A single glutamate, set on a helix of a bacterial nucleotide pyrophosphohydrolase, had a whole cluster of nanobody side chains gathered around it in the starting model. Every structure and binding outcome described here was computed by prediction, and none was measured.

The target sequence: MKITKEAFNDLIQIERNAQDEKWGEQRHSDEKWLAIILEELGETAEAVLEKNDEALLAEAVQVAAVLQNWVTSRDFFFKTETDNREPHQ

The starting nanobody: QVQLVESGGGLVQAGGSLRLSCGASGTIFEFYSWGWYRQASGKQRELVASIWKGQYPLYADSVKGRFTISRDNAKNTVYLQMNSLKPEDTAVYYCKANGRYRGRRDQYWGQGTQVTVSS

This is the structural model for those sequences.
């Protein structure tokens, strides 16, 4: 069985909706988000070693869902090339 | 601690229909996938259809458009509607559920139900 891009994206959105229903809006530091993702990658690696493709799909969806949540839960501040005119301090 | 019980198998003519049911009992938690595998004589067990997070169906290419998986959350039951049956669909059909309990992945299998499609 091949998982299409559309199916994978739909599974991610279902997981994101379930997380929001269970936990509400989550706020974590970047370090905490990264730790959560690393834990999910560990679960993914375990599924690979077990040759358990159903678990692998479930864990891959979790990793992607956490990444989406992280990126969409914070502000980004994009600098311009002209902002370095002032000396430090 | 979860038990899965299949029903609905039997003998049917090619082109006919059957509906399989799989009820879950015991310590119930949200399965990340729940569905059906089949094993024809002398072949490896293969995925037929599964429903993910109770919402998203996935199908093997060989059954797309003919089989429909669905879940009744109130009855904790998953169904496989099998239409336009072919002799190649003859197999033992197994219900399988996959979940996580206290951080550990668990999987559960039913006993299997025979589906025989005669030409």
């Amino acid at each position: 069985m091949k998982i299409t891009k559309e199916a994978f994206n739909d599974l991610i959105q279902i997981e994101r909706n379930a997380q929001d229903e269970k936990w509400g809006e989550q706020r974590h530091s970047d370090e905490k988000w990264l730790a959560i993702i690393l834990e999910e990658l560990g679960e993914t690696a375990e599924a690979v070693l077990e040759k358990n493709d159903e678990a692998l799909l479930a864990e891959a969806v979790q990793v992607a869902a956490v990444l989406q949540n992280w990126v969409t839960s914070r502000d980004f501040f994009f600098k311009t090339e002209t902002d370095n005119r002032e000396p430090h301090q | 601690q979860v038990q899965l019980v299949e029903s609905g198998g039997g003998l049917v003519q090619a082109g006919g229909s059957l509906r399989l049911s799989c009820g879950a009992s015991g310590t119930i938690f949200e399965f990340y996938s729940w569905g059906w595998y089949r094993q024809a004589s002398g072949k490896q067990r293969e995925l037929v259809a599964s429903i993910w997070k109770g919402q998203y169906p996935l199908y093997a290419d060989s059954v797309k458009g003919r089989f429909t998986i669905s879940r009744d959350n109130a009855k904790n039951t998953v169904y496989l509607q099998m239409n336009s049956l072919k002799p190649e669909d003859t197999a033992v059909y197994y219900c399988k559920a996959n979940g996580r309990y206290r951080g550990r992945r668990d999987q559960y299998w039913g006993q299997g139900t025979q589906v025989t499609v005669s030409s």

With each chain numbered sequentially, rather than by an antibody scheme, that glutamate was the target's E54. The binder's S33, Y37 and N98 hydrogen-bonded to it, K96 formed a salt bridge with it, and W52 rested against it. To one side, the binder's CDR2 loop covered a largely nonpolar patch that included the target's M1, A7, L11 and I14. To the other, CDR3 faced the target's glutamates E43, E46, E50 and E59. Each candidate was made by mutating the working design, the best binder up to that point, and was compared with it.

The takeaway for the first candidate, Y56K+R105H, was that predicted binding deteriorated. In CDR2, Y56 had lain across the target's A7, D10, L11 and I14, with a hydrogen bond to D10. In CDR3, R105 had formed salt bridges with the target's E43, E46, E50 and E59. Lysine has no ring and histidine is mostly uncharged, so both packing and attraction may have suffered, but no reliable pose emerged to show it.

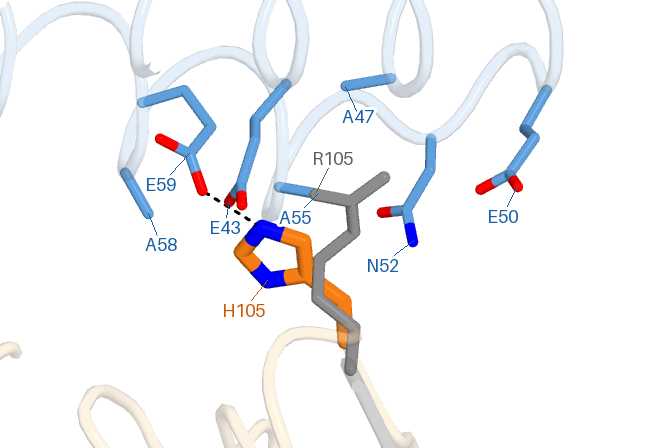
R105H near the target's E43, E50, A55 and E59, with the old side chain in gray, the new one in orange and target residues in blue. Only one of the repeated predictions is pictured each time, with dashes for its possible hydrogen bonds; the text goes by what most predictions agree on, which may be fewer bonds.

The reading on Y56L+R100K was a probable large loss in predicted affinity. Leucine kept position 56 nonpolar but gave up the ring and hydroxyl. Lysine kept the charge with which R100, in CDR3, had paired with the target's E43 and E59. The complex could not be modelled with confidence, and neither mutation could be singled out.

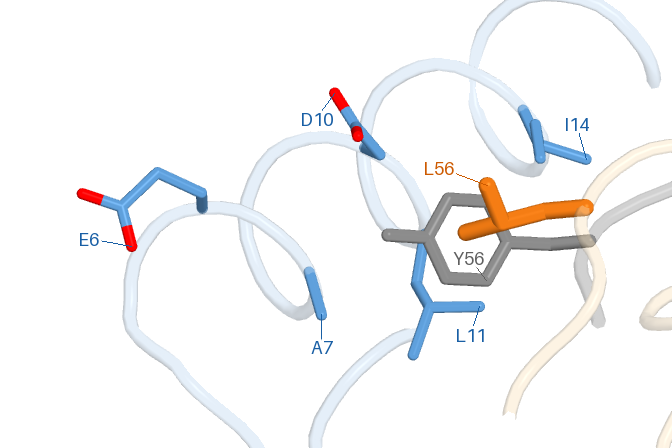
Y56L beside the target's A7, D10, L11 and I14.

In all likelihood, Y56H+R100F left the binder holding the target much less tightly in the model. Histidine offered a smaller, more polar ring to the nonpolar patch, while phenylalanine removed a positive charge from among the target's glutamates. Either could have been costly, and the new contacts remained unresolved.

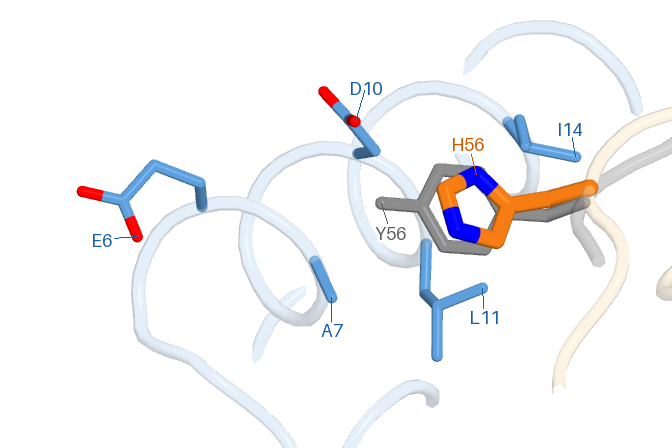
Y56H with the target's A7, D10, L11 and I14.

For Y56F+R100L, the upshot was that computed binding deteriorated sharply. Phenylalanine lacked only the hydroxyl of tyrosine, and with it the means to hydrogen-bond to the target's D10. Leucine, however, could replace neither salt bridge of R100. That looked the harsher change, though no dependable pose was available to confirm it.

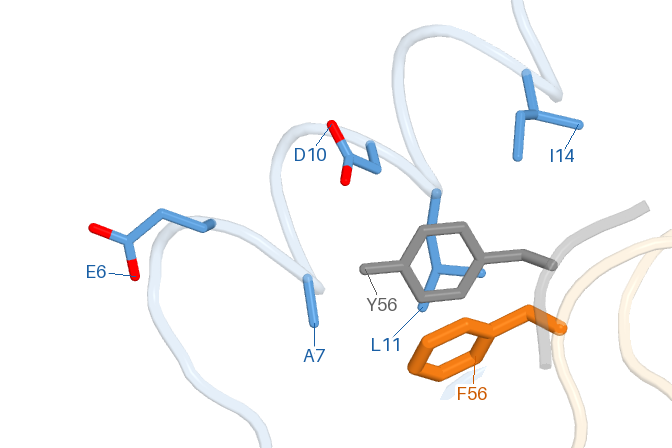
Y56F next to the target's D10, L11 and I14.

The assessment of Y32S+L58G was a likely steep fall in modelled affinity. Y32, in CDR1, had covered the target's A55 and A58, and L58, in CDR2, had touched the target's M1. Both mutations stripped away bulk, and the binder no longer found a convincing placement. Alanines expose little side chain, so a partner may need a large one to reach them.

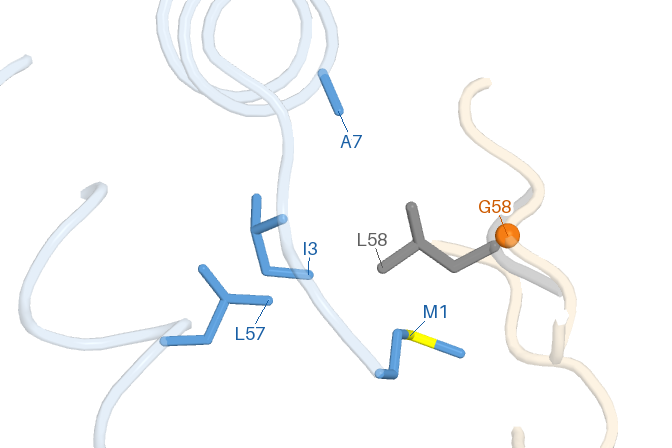
L58G laid onto the earlier design's pose, near the target's M1, I3, A7 and L57.

Most likely, Y56W+R100T left the binder with a far weaker predicted grip. Tryptophan enlarged the ring facing the target's L11 and I14, and threonine put a short, neutral group where arginine had reached the target's E43 and E59. The pose was uncertain. As with the other neutral replacements at position 100, lost charge was a plausible cause, entangled with a change at 56.

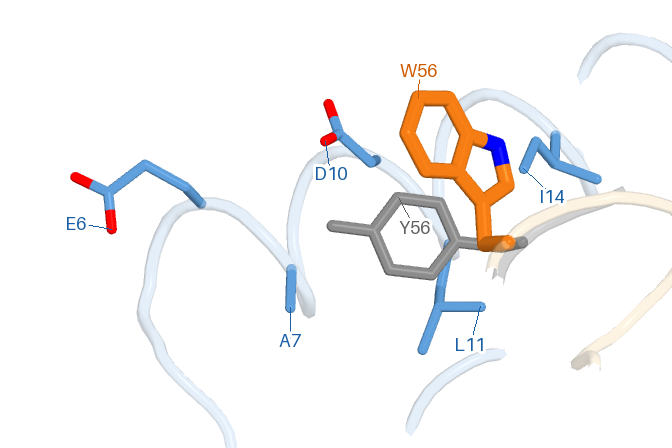
Y56W superimposed on the earlier design's pose, with the target's A7, D10, L11 and I14.

The takeaway for Y32I+Y56L was that expected binding worsened greatly. The tyrosines on the target's A55 and A58 and on its A7 to I14 stretch both became aliphatic, and no trustworthy complex resulted. Since the CDR3 arginines were intact, nonpolar character alone seemed a poor substitute for at least one of these tyrosines. The starting nanobody remained the working design.

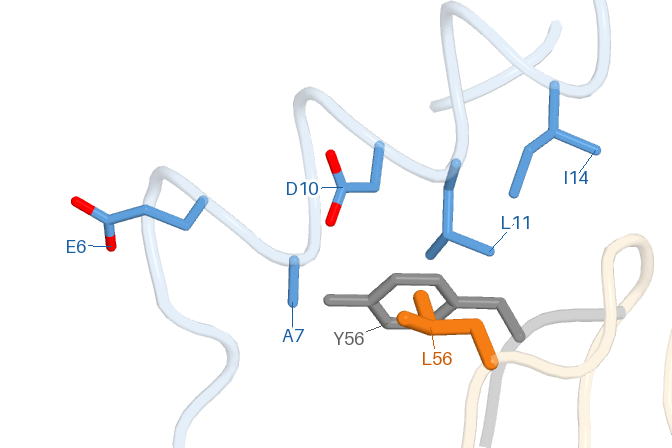
Y56L against the target's A7, D10, L11 and I14.

The reading on K53L+L58F was a probable gain in predicted affinity. In CDR2, K53 had touched the target's I14 and formed a salt bridge with E15; leucine gave up that bridge and packed on both L11 and I14. At position 58, phenylalanine extended the contact from the target's M1 to I3, A7 and L11. Elsewhere, the binder's S33 lost its hydrogen bond to the target's E54, Y37 its packing on E54, and W52 its contact with L11. Fuller burial of the nonpolar patch apparently outweighed these losses, and the pair entered the working design.

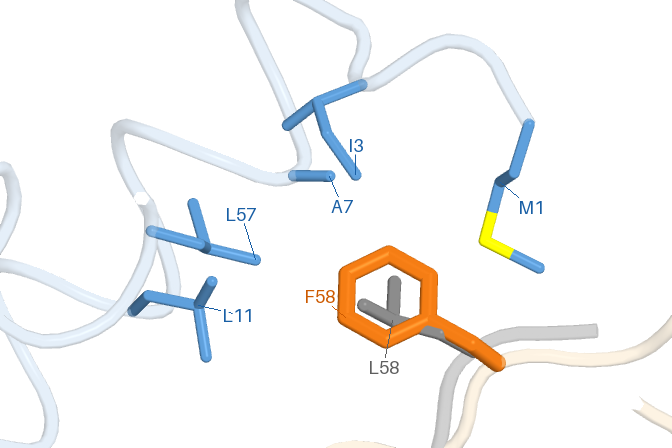
L58F among the target's M1, I3, A7, L11 and L57.

In all probability, W52N+R100S left the binder attached much less tightly in the prediction. W52, in CDR2, had spread its indole over the target's E54, L57 and A58. Small polar side chains could be expected to reproduce neither that surface nor the salt bridges of R100, and the model settled on no clear arrangement.

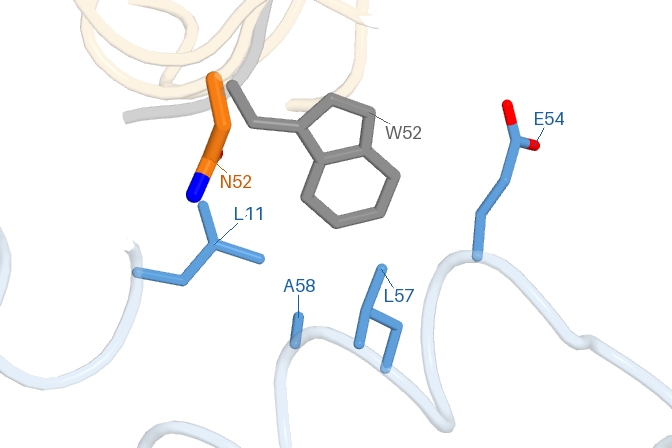
W52N placed on the earlier design's pose, beside the target's L11, E54, L57 and A58.

For W52R+Q107K, the conclusion was that computed binding declined severely. Q107, in CDR3, had made no lasting contact, which made the loss of the tryptophan the likelier cause. Arginine might complement the target's E54 but is a poor cover for its L57 and A58. Without a credible pose, this remained an inference.

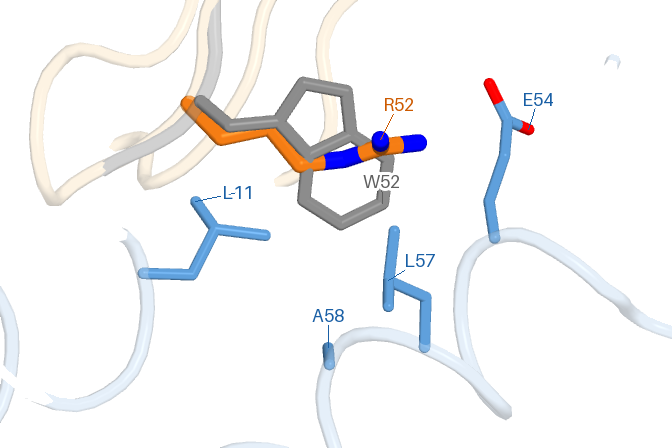
W52R overlaid on the earlier design's pose, near the target's E54, L57 and A58.

The assessment of L53V+R100K was a likely loss in modelled affinity. Lysine preserved the salt bridges to the target's E43 and E59. The shorter valine, however, lost the target's L11 and only grazed I14, which the binder's Q55 also ceased to contact. The binder's Y56 gained a hydrogen bond to the target's D10, but that apparently did not repay the thinner packing.

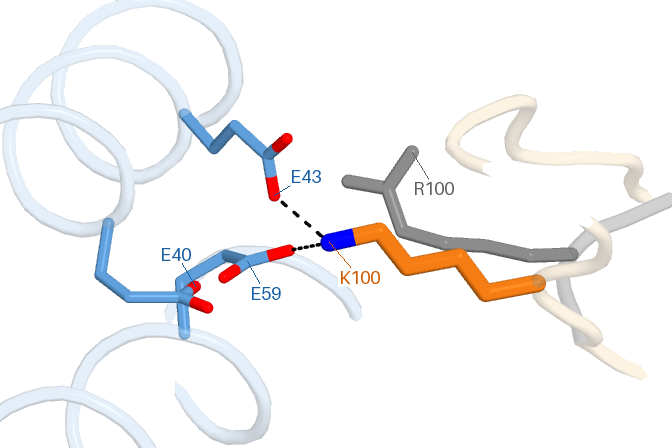
R100K facing the target's E40, E43 and E59.

Probably, Q55Y+F58W left the binder with a much looser predicted hold. Both mutations enlarged CDR2 side chains already in contact: Q55 with the target's I14, and F58 with its M1, I3, A7 and L11. Crowding was one possible explanation, although the pose was too uncertain to locate any clash.

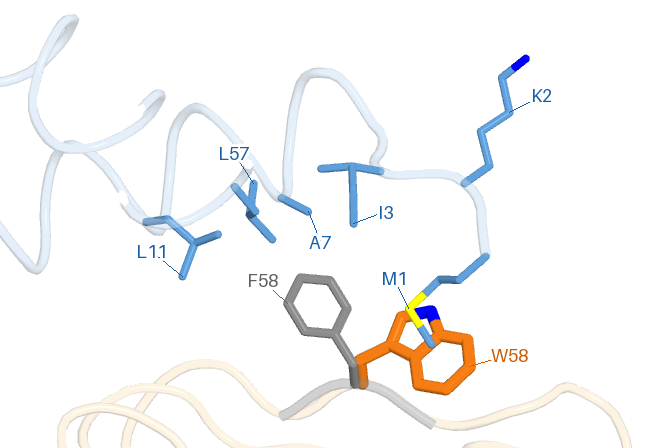
F58W set onto the earlier design's pose, among the target's M1, I3, A7 and L11.

The takeaway for Y32F+F58L was that expected binding deteriorated. Y32 had been packing on the target's E54, A55 and A58, and phenylalanine kept only A58. Restoring leucine at position 58 shrank that contact to the target's M1 alone. The binder's Y37 regained its packing on the target's E54, yet both mutated sites covered less, consistent with a preference for phenylalanine at 58.

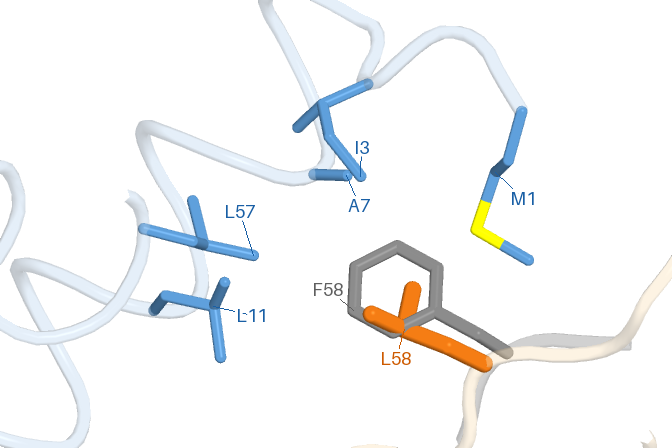
F58L with the target's M1, I3, A7 and L11.

The reading on R100K+R105H was a probable rise in computed affinity. K100 retained the salt bridges to the target's E43 and E59 and added E40. H105 surrendered the arginine's salt bridges but stayed on the target's A55, packed against E59 and hydrogen-bonded to it. The binder's Y32 lost contact with the target's A55, and N98 lost its hydrogen bond to E54. One well-placed charge beside a compact polar ring may have fitted the acidic cluster better than two arginines. Each mutation had earlier appeared in a poorer candidate with other partners, so the credit belonged to the pair, which joined the working design.

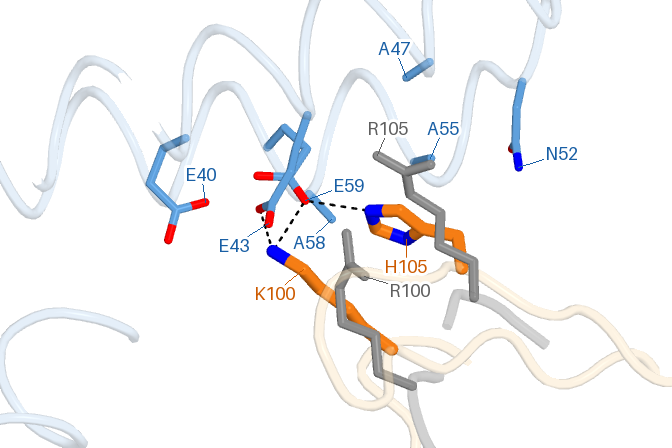
R100K+R105H near the target's E40, E43, A55 and E59.

Very likely, W52M+F58G left the binder far less tightly bound in the model. Flexible methionine replaced the indole on the target's E54, L57 and A58, while glycine removed the ring on its M1, I3, A7 and L11. No well-defined complex remained, plausibly because so much flat packing surface vanished at once.

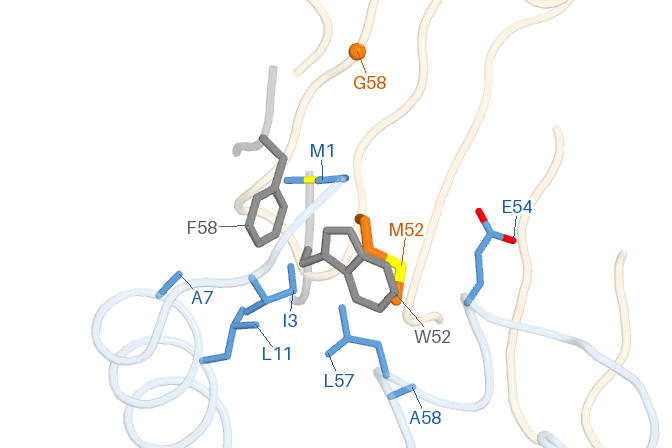
W52M+F58G with the target's M1, I3, A7, L11, E54, L57 and A58.

For L53N+Y56K, the upshot was that predicted binding weakened. L53 had been packing on the target's L11, I14 and E15, and asparagine kept only I14. K56 still lay along the target's A7, D10 and L11 and formed a salt bridge with D10, but lost I14. The binder's W52 recovered contact with the target's L11. An exposed ion pair competes with water, which may explain why it failed to make up for the lost packing.

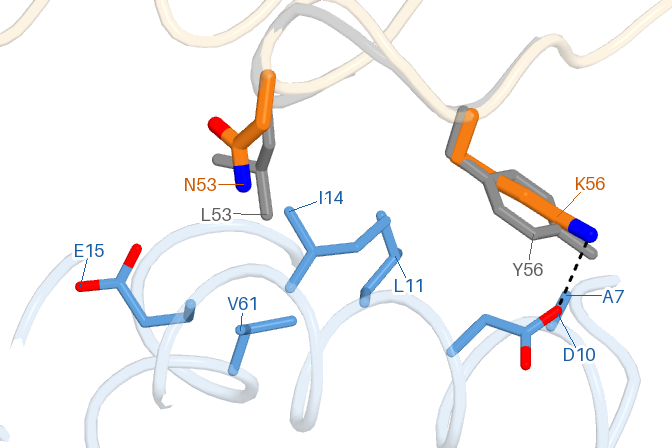
L53N+Y56K beside the target's A7, D10, L11, I14 and E15.

The assessment of L53R+Y56S was a likely large drop in modelled affinity. Arginine formed a salt bridge with the target's E15 in place of leucine's packing, and serine merely brushed the target's D10, L11 and I14. The binder's W52 again reached the target's L11, but much of the patch lost its cover. Pairing with a charge at its edge seemed worth less than burying its middle.

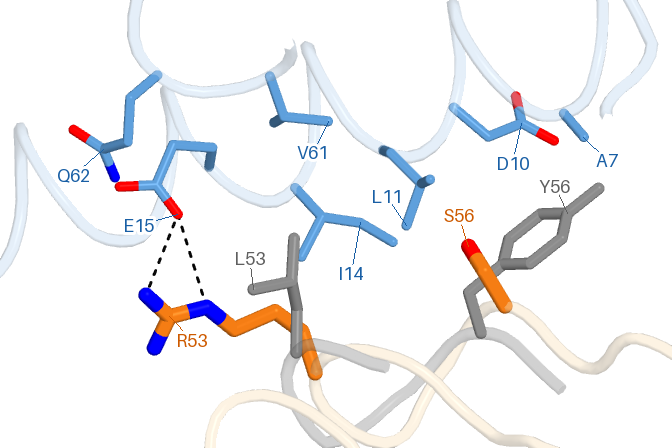
L53R+Y56S around the target's A7, D10, L11, I14 and E15.

Probably, Y59S+N98G left the binder gripping the target less tightly in the prediction. Position 59, in CDR2, made no persistent contact before or after. N98, in CDR3, had packed on the target's E54, which glycine scarcely reached. That loss or a more flexible loop could account for the result, though a structural role for the binder's Y59 was not excluded.

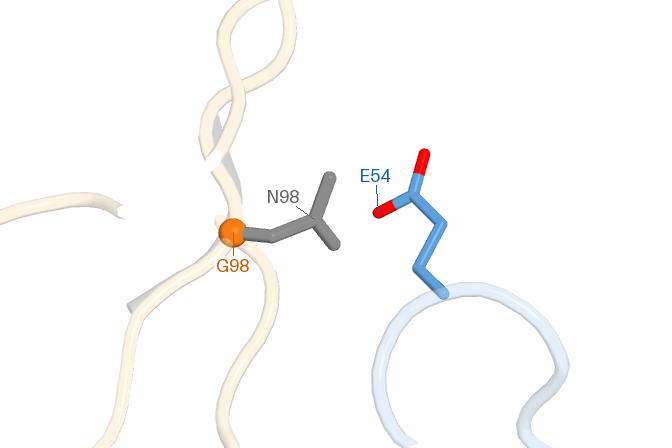
N98G next to the target's E54.

The takeaway for S33M+R102G was that computed binding improved. S33, in CDR1, no longer had a stable contact, whereas the longer methionine packed on the target's E54. The binder's N98 exchanged its packing on that glutamate for a hydrogen bond. Position 102, in CDR3, stayed clear of the target, so the contacts did not explain any effect of R102G. A closer enclosure of E54 was the likeliest gain, and both mutations were carried forward.

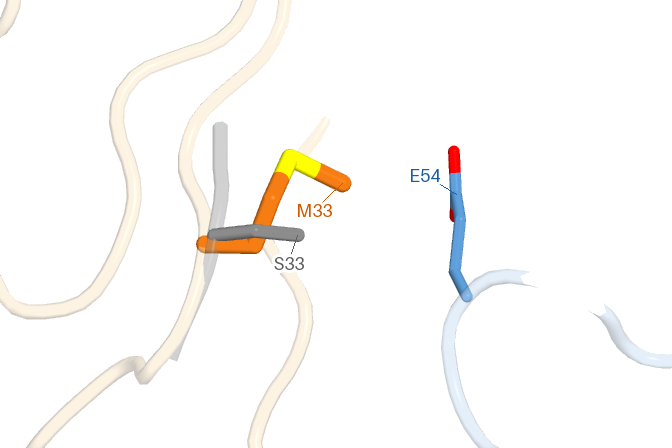
S33M against the target's E54.

That candidate was the best overall, combining S33M+K53L+L58F+R100K+R102G+R105H. It was predicted to bind far better than the starting nanobody, with a confidently modelled interface that also included a salt bridge from the binder's E30 to the target's K22.

Its sequence: QVQLVESGGGLVQAGGSLRLSCGASGTIFEFYMWGWYRQASGKQRELVASIWLGQYPFYADSVKGRFTISRDNAKNTVYLQMNSLKPEDTAVYYCKANGKYGGRHDQYWGQGTQVTVSS

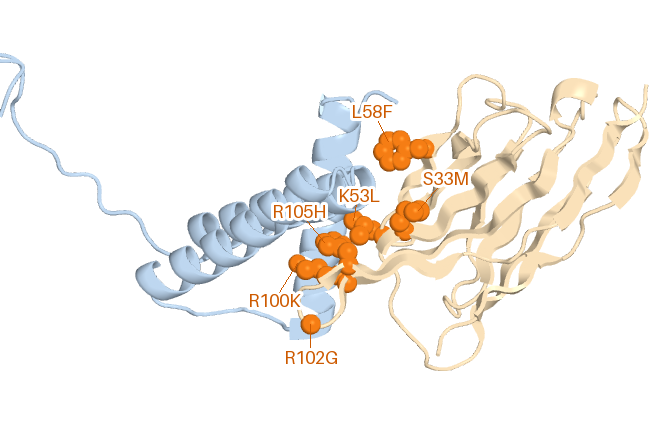
The whole final complex, with the target in pale blue, the binder in pale orange and the side chains that differ from the start as orange spheres.

The predictions favored a binder that enclosed the target's E54, with a charge from K96, hydrogen bonds from Y37 and N98, and packing from M33 and W52. Over the target's nonpolar patch, they favored broad cover from the binder's L53, Y56 and F58, with W52 and Y32 on the neighboring helix at A58. Against the target's E40, E43 and E59, they favored a positive charge at binder position 100, best as lysine accompanied by histidine at 105.

Because mutations came in pairs, these preferences described combinations more securely than single residues. The patterns to avoid were nevertheless consistent: every candidate that replaced the binder's Y32, W52 or Y56, neutralized position 100, or departed from L53 or F58 once they were in place was predicted to bind less well. Extra bulk at 55 and 58 together also fared poorly. Above all, the predictions favored keeping the target's L11 and I14 covered over trading that packing for salt bridges to its D10 or E15.